Side-chain preferences of a minibinder for 7,8-dihydroneopterin aldolase

The target was 7,8-dihydroneopterin aldolase from Actinomycetes, an enzyme of folate biosynthesis.

Target sequence: MADRIELKGLVCYAHHGVLPHETKHGQAFTVDITCWVDFAEAAAGDDLTKTINYAELAQLAYDVAAGTPRQLIETVATEIADTAMERFMPLHAIEVTVHKPHAPIPLVFDDVAVVCRRNRKHRR

Starting sequence of the 86-residue minibinder: GIEIIKYPVLVNSGKELLKMMEILFDEIEEKYKKEGGFKIFETSFKTKLDKKGEPVHYLELKLRNKNGEIKIVIFAFRIRPKNHNQ

In silico complex, binder last:
């Protein structure tokens, strides 16, 4: 529970959103992922099979985020989290953040993002 | 080099700004398709304060053609303040 793997700042260009320019021309989104996994055994044996392969995690996230357009970035974050939890059984918990810094909101702010969390109720 | 073209735009509300954005996307797409086969490949929208502390809403369109030439078109929107005392 103390160990984790972090993937930060995965950029994708995608067409999520509801406004015409968003669906037609797209914008940049950023994905952050935190995976809670005990990797003591992997580290002790230098064994890739005992941890989460972060290259596979990155590709999974990219395929969802740059894939099928969604109206909601909540849907994107949820799909990444659920898919990762299904694919990586050692994963105790995951937190997926999808950033939409170029949202067409004419106000002064740094960022807007959604955060999806999933955990294994029986394997904590 | 990269050509950068910046346009000031004055609007009366955030609603008008969003409507104008859609119009400008269409106009820029058509104009630069005709003037060199450019396509929009990246967009951004961000609001920042200027040197005087007033909000400016930037729509940035990056365009590229088959030859790899790049144009950056920036619309700097300002929303006119309401004057209810007048």
């Amino acid at each position: 529970m103390a160990d984790r793997i972090e993937l930060k700042g995965l950029v994708c260009y995608a067409h999520h959103g509801v406004l015409p320019h968003e669906t037609k021309h797209g914008q940049a989104f950023t994905v952050d992922i935190t995976c809670w996994v005990d990797f003591a055994e992997a580290a002790a044996g230098d064994d890739l099979t005992k941890t989460i392969n972060y290259a596979e995690l990155a590709q999974l996230a990219y395929d969802v985020a740059a894939g099928t357009p969604r109206q909601l970035i909540e849907t994107v974050a949820t799909e990444i989290a659920d898919t990762a939890m299904e694919r990586f059984m050692p994963l105790h918990a995951i937190e997926v953040t999808v950033h939409k810094p170029h949202a067409p909101i004419p106000l002064v702010f740094d960022d807007v993002a959604v955060v999806c969390r999933r955990n294994r109720k029986h394997r904590r | 080099g990269i050509e950068i073209i910046k346009y000031p735009v004055l609007v009366n509300s955030g609603k008008e700004l969003l409507k104008m954005m859609e119009i400008l996307f269409d106009e820029i797409e058509e104009k630069y398709k005709k003037e060199g086969g450019f396509k929009i490949f990246e967009t951004s929208f961000k609001t920042k304060l200027d040197k005087k502390g007033e909000p400016v809403h930037y729509l940035e369109l990056k365009l590229r053609n088959k030859n790899g030439e790049i144009k950056i078109v920036i619309f700097a929107f300002r929303i006119r303040p309401k004057n209810h005392n007048q």

The site on the target comprised a helical patch (P20, H21, K24 and H25), a strand carrying Y13, and a proline-rich loop running from P101 to D111. The binder met it mainly through helix 1 and strand 2. All structures described here, and all gains, losses and unchanged outcomes, were estimated by computation rather than measured. Each step mutated the best design so far, the incumbent, and was judged against it.

Step 1. E42I/F45V altered binder strand 2, where E42 rested against target Y13 and F45 against target P104, I105 and P106. The variant was predicted to bind worse, and the starting design remained the incumbent. No reliable pose emerged. Valine may have been too short to cover the nonpolar loop surface, although its effect could not be separated from that of E42I.

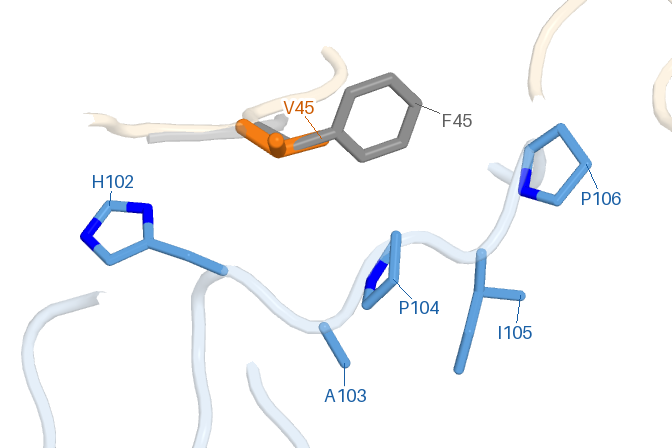
F45V beside target residues H102 to P106, with the old side chain gray, the new one orange and the target's residues blue. Here and below, any dashes link polar atoms that lie close in one sampled model; the text goes by what most predictions agree on, which may be fewer bonds.

Step 2. L49R/E69D replaced a strand 2 leucine touching target V108 and a strand 4 glutamate with no persistent target contact. With the pair introduced, predicted binding improved, and both mutations were carried forward. R49 still lay against V108, presumably through its aliphatic stem, and D69 stayed off the interface. These contacts did not explain the gain.

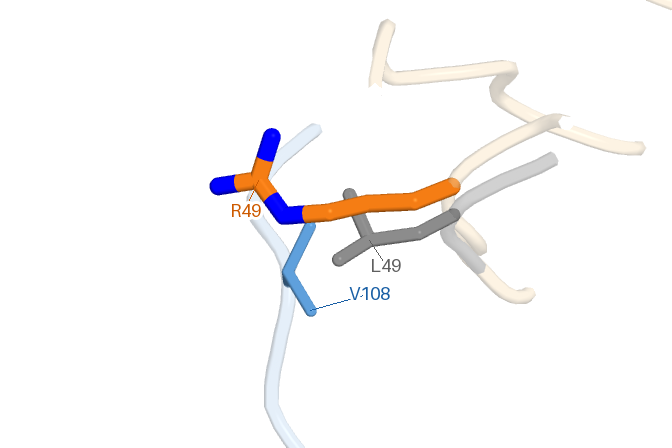
L49R beside target V108.

Step 3. T47S removed a methyl group from a strand 2 residue that contacted target L107 and V108 and hydrogen-bonded to the L107 backbone. The mutation greatly boosted computed affinity and joined the incumbent. S47 kept the hydrogen bond and the V108 contact, while binder H57 took over the packing against L107. The smaller side chain may have let the loop settle more comfortably against the binder's sheet.

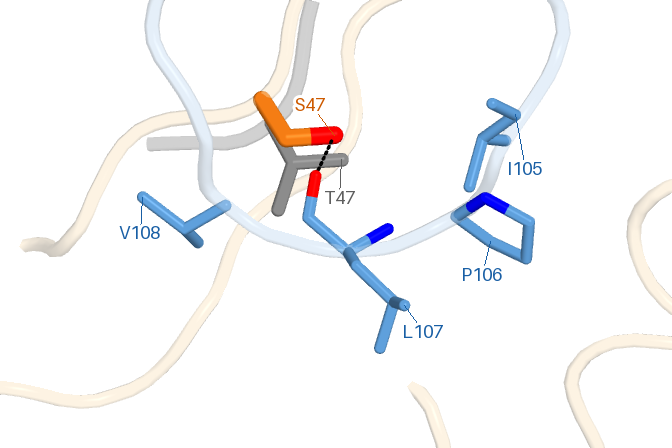
T47S beside target I105, P106, L107 and V108.

Step 4. E29M/I40L changed a helix 1 glutamate salt-bridged to target K24 and a strand 2 isoleucine touching target H25. Modelled affinity worsened, and the pair was dropped. Both new residues met H25, and contacts appeared elsewhere, including a hydrogen bond from binder D26 to H25. However, the salt bridge vanished, as did the hydrogen bonds from binder T43 to target Y13 and G26. These polar losses probably outweighed the additions.

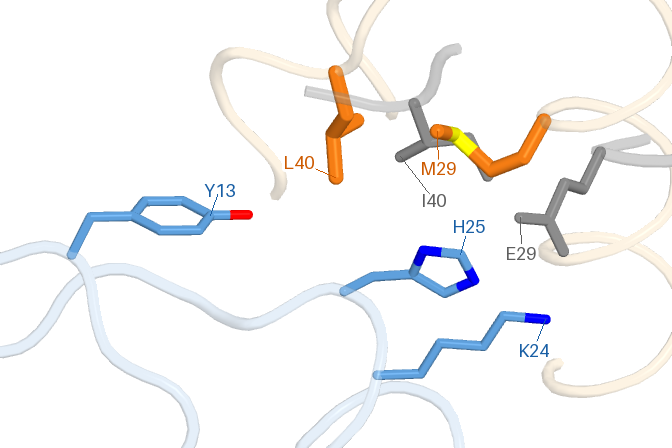
E29M/I40L with target Y13, K24 and H25.

Step 5. R64I/F77Y affected strands 3 and 4, at positions that made no lasting contact with the target. It left a much weaker predicted binder and was set aside. The variant could not be placed on the target with confidence, so contacts offered no explanation. A disturbance of the binder's own fold was one possibility.

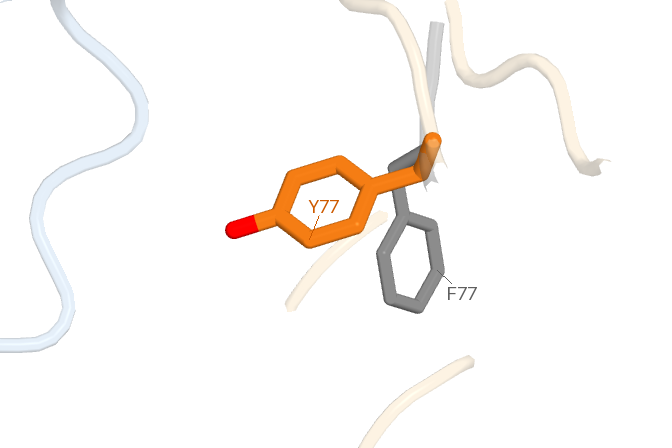
F77Y, with the variant superimposed on the incumbent's pose and no target residue near enough to draw.

Step 6. K15E reversed the charge of a helix 1 residue that did not steadily engage the target. The variant was predicted to bind about as well, and the incumbent stood. E15 likewise found no partner on the target, suggesting that charge mattered little here.

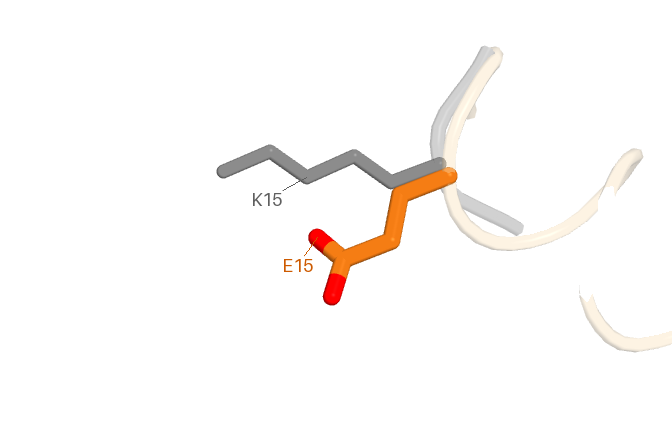
K15E, with no target residue close enough to show.

Step 7. L17F/E22Y placed two aromatic rings in helix 1. Binder L17 had touched target P106, while E22 had packed against target P20 and H21 and formed hydrogen bonds with H21, including its backbone. With these mutations, computed binding weakened sharply, and neither was kept. F17 and Y22 retained the packing partners, but the hydrogen bonds disappeared. Although some contacts formed elsewhere, binder L18 lost target P104 and binder F45 lost target P106. Both the missing polar anchor and the added bulk may have contributed.

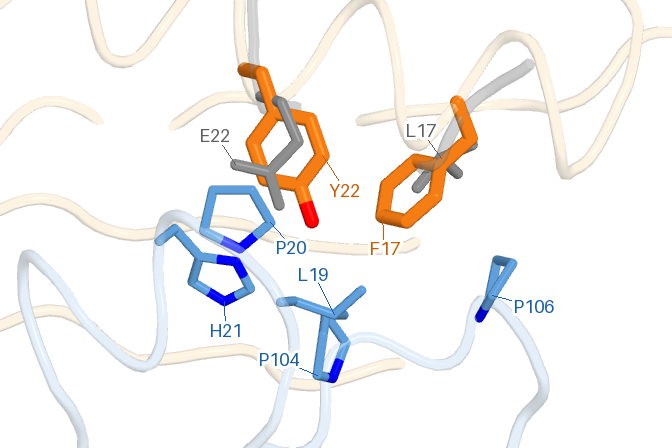
L17F/E22Y with target L19, P20, H21, P104 and P106.

Step 8. E60T/L61I changed neighbouring strand 3 residues, neither in regular contact with the target. The pair raised predicted affinity and was carried forward. T60 and I61 also lay outside the interface, so no direct contact accounted for the result. Both are β-branched residues that generally suit strands, and they may have steadied the sheet.

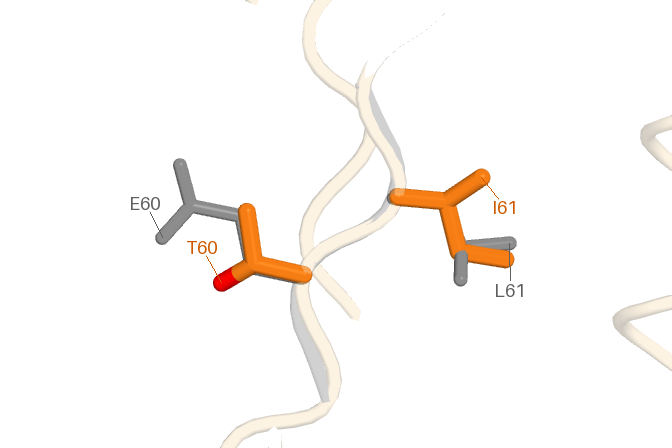
E60T/L61I, with no target residue within drawing distance.

Step 9. F41L/P55I replaced a strand 2 phenylalanine that grazed target Y13 and a strand 3 proline that grazed target V108. Computed affinity declined, and the incumbent was retained. L41 remained marginal, whereas I55 packed against V108. Binder R49 lost its own V108 contact, and binder L17 lost target P106. Isoleucine may have displaced R49, though a cost from F41L could not be excluded.

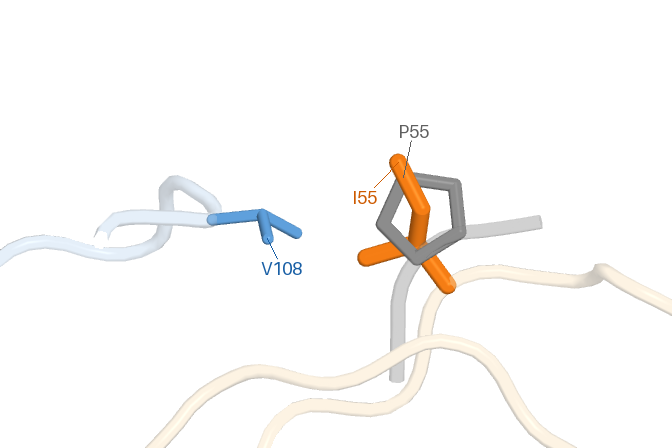
P55I beside target V108.

Step 10. E22L/S47M put hydrophobic residues in place of the helix 1 glutamate hydrogen-bonded to target H21 and the strand 2 serine, which in this incumbent simply rested on target V108. The result was a far weaker predicted binder, which was discarded. No dependable pose was obtained. Leucine's side chain cannot form hydrogen bonds, and methionine may have crowded a position where serine had outperformed threonine. Either could have been responsible.

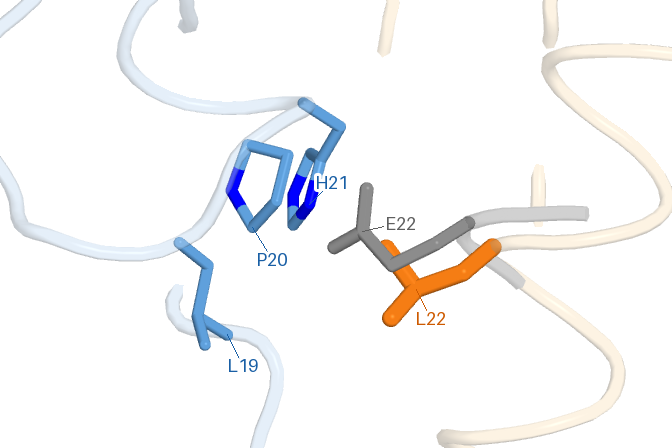
E22L beside target L19, P20 and H21.

Step 11. S44Y/F45I altered adjacent strand 2 residues. S44 touched target H102, while F45 covered target P104, I105 and P106 and by now made a backbone hydrogen bond to H102. The variant was expected to bind worse and was not adopted. Y44 still met H102 and I45 kept the backbone bond, but I45 packed only against P104. As with valine, a branched aliphatic side chain apparently lacked the ring's reach, although S44Y was not tested separately.

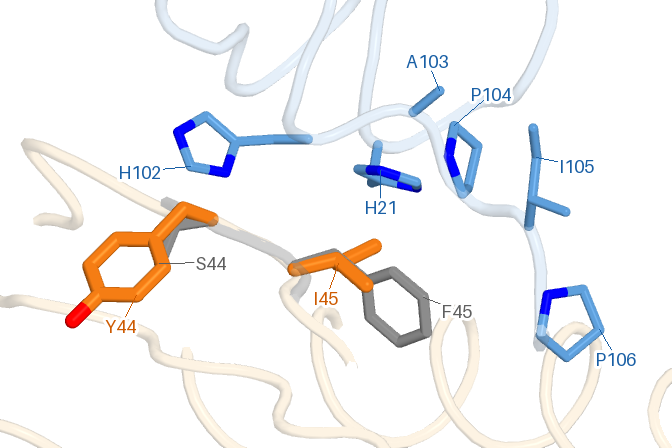
S44Y/F45I with target H21 and H102 to P106.

Step 12. F25L/N85H changed a helix 1 phenylalanine lying against target H21 and H25, and a loop asparagine with no stable target contact. Once these were introduced, modelled binding weakened, and the incumbent stayed. L25 touched only H21, binder T43 picked up a contact with H25, and binder H85 remained unengaged. The likelier cause was the loss of a ring broad enough to span both target histidines.

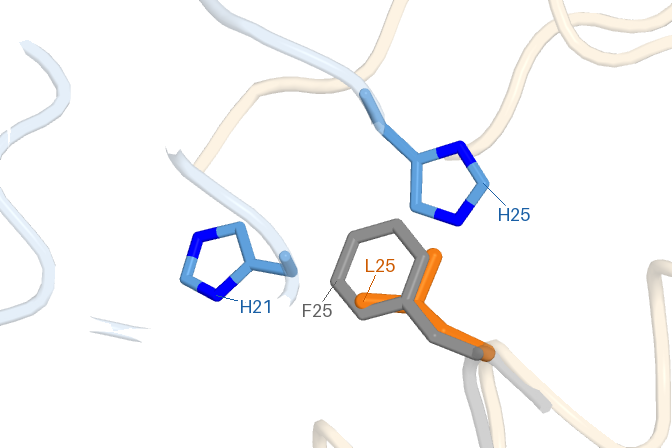
F25L beside target H21 and H25.

Step 13. P55F put a large ring in place of the strand 3 proline that only brushed target V108. The mutation severely compromised predicted affinity and was rejected. F55 packed against V108, and binder R49 again lost that contact. Together with P55I, this suggested that larger residues competed with R49 for space, or that proline maintained a useful backbone shape.

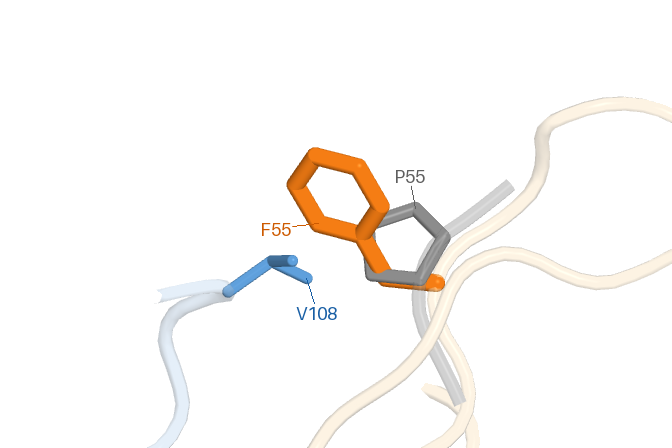
P55F beside target V108.

Step 14. F45Y/P55F combined that mutation near target V108 with a hydroxyl on the binder ring covering target P104 to P106. Computed affinity fell steeply, leaving the incumbent in place. Y45 packed against target H102 through I105 and hydrogen-bonded to the I105 backbone, but gave up P106. F55 once more met V108 as R49 lost it. Because P55F alone had been very costly, this result said little about tyrosine.

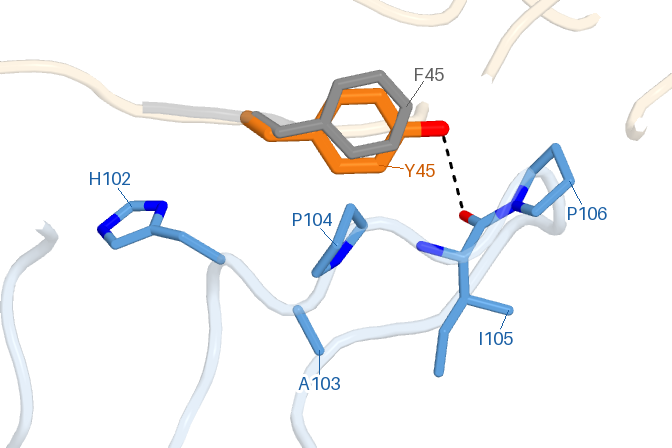
F45Y beside target residues H102 to P106.

Step 15. E30K reversed a charge on helix 1, at a position without sustained target contact. It left an approximately equal predicted binder and was not carried forward. K30 also stayed clear of the target, which probably explained the tolerance.

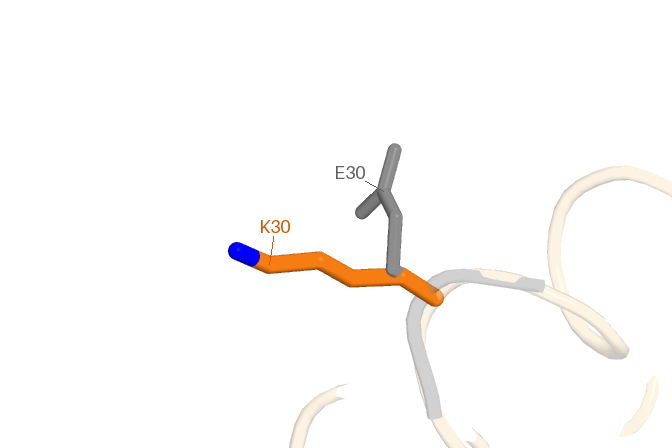
E30K, with no target residue near enough to appear.

Step 16. E42D/F45Y shortened the strand 2 glutamate touching target Y13 and added a hydroxyl to the ring over target P104 to P106. The variant was predicted to bind about as well, so the incumbent remained. D42 scarcely reached Y13, while Y45 again spread across H102 to I105 and bonded to the I105 backbone. Binder E29 gained target H25, and binder L17 lost target P106. Tyrosine thus appeared acceptable, though the two mutations may have offset each other.

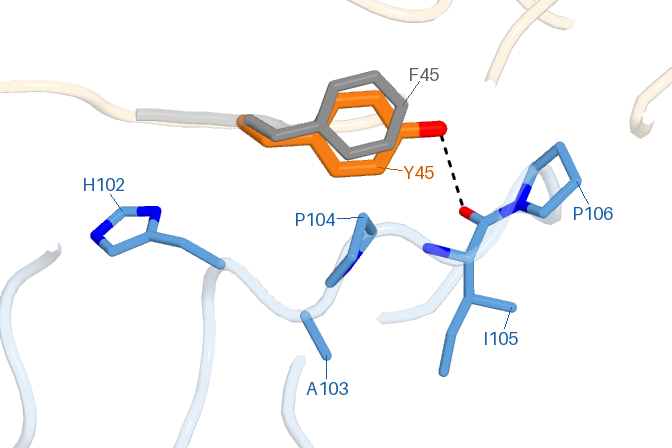
F45Y with target H102, A103, P104, I105 and P106.

The best design overall was the incumbent from step 8, carrying T47S/L49R/E60T/L61I/E69D. It was predicted to bind far better than the starting design, and its interface was modelled with confidence.

Final sequence: GIEIIKYPVLVNSGKELLKMMEILFDEIEEKYKKEGGFKIFETSFKSKRDKKGEPVHYLTIKLRNKNGDIKIVIFAFRIRPKNHNQ

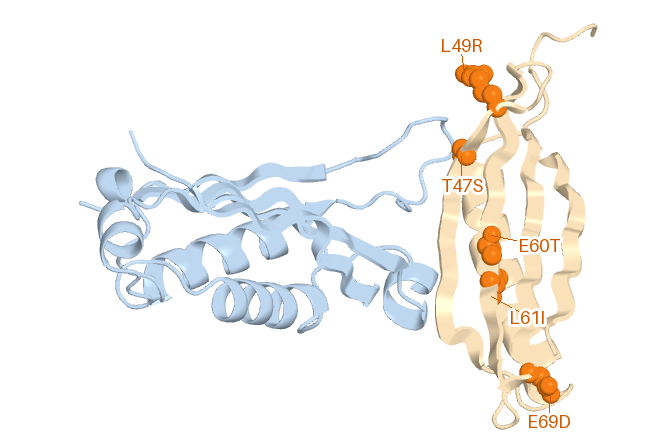
The final complex, with the target pale blue, the binder pale orange and side chains differing from the start as orange spheres.

At the target's helical patch, the predictions favored polar anchors flanking an aromatic ring: binder E22 hydrogen-bonded to H21, F25 spanning H21 and H25, and E29 paired with K24. Along binder strand 2, T43 bonded to target Y13 and G26, and K46 to the backbone of target P101, F109 and D110, although neither position was varied. Against the target loop, the predictions favored an aromatic residue at binder position 45, a small serine at 47, and proline at 55, with R49 resting on V108. Strand-forming residues at 60 and 61 were favored as a pair.

The predictions argued against bulk at binder position 55, aliphatic replacements for the rings at 25 and 45, and loss of the carboxylates at 22 and 29. Of these preferences, only those at 47 and 55 rested on single mutations, and the rest were inferred from pairs.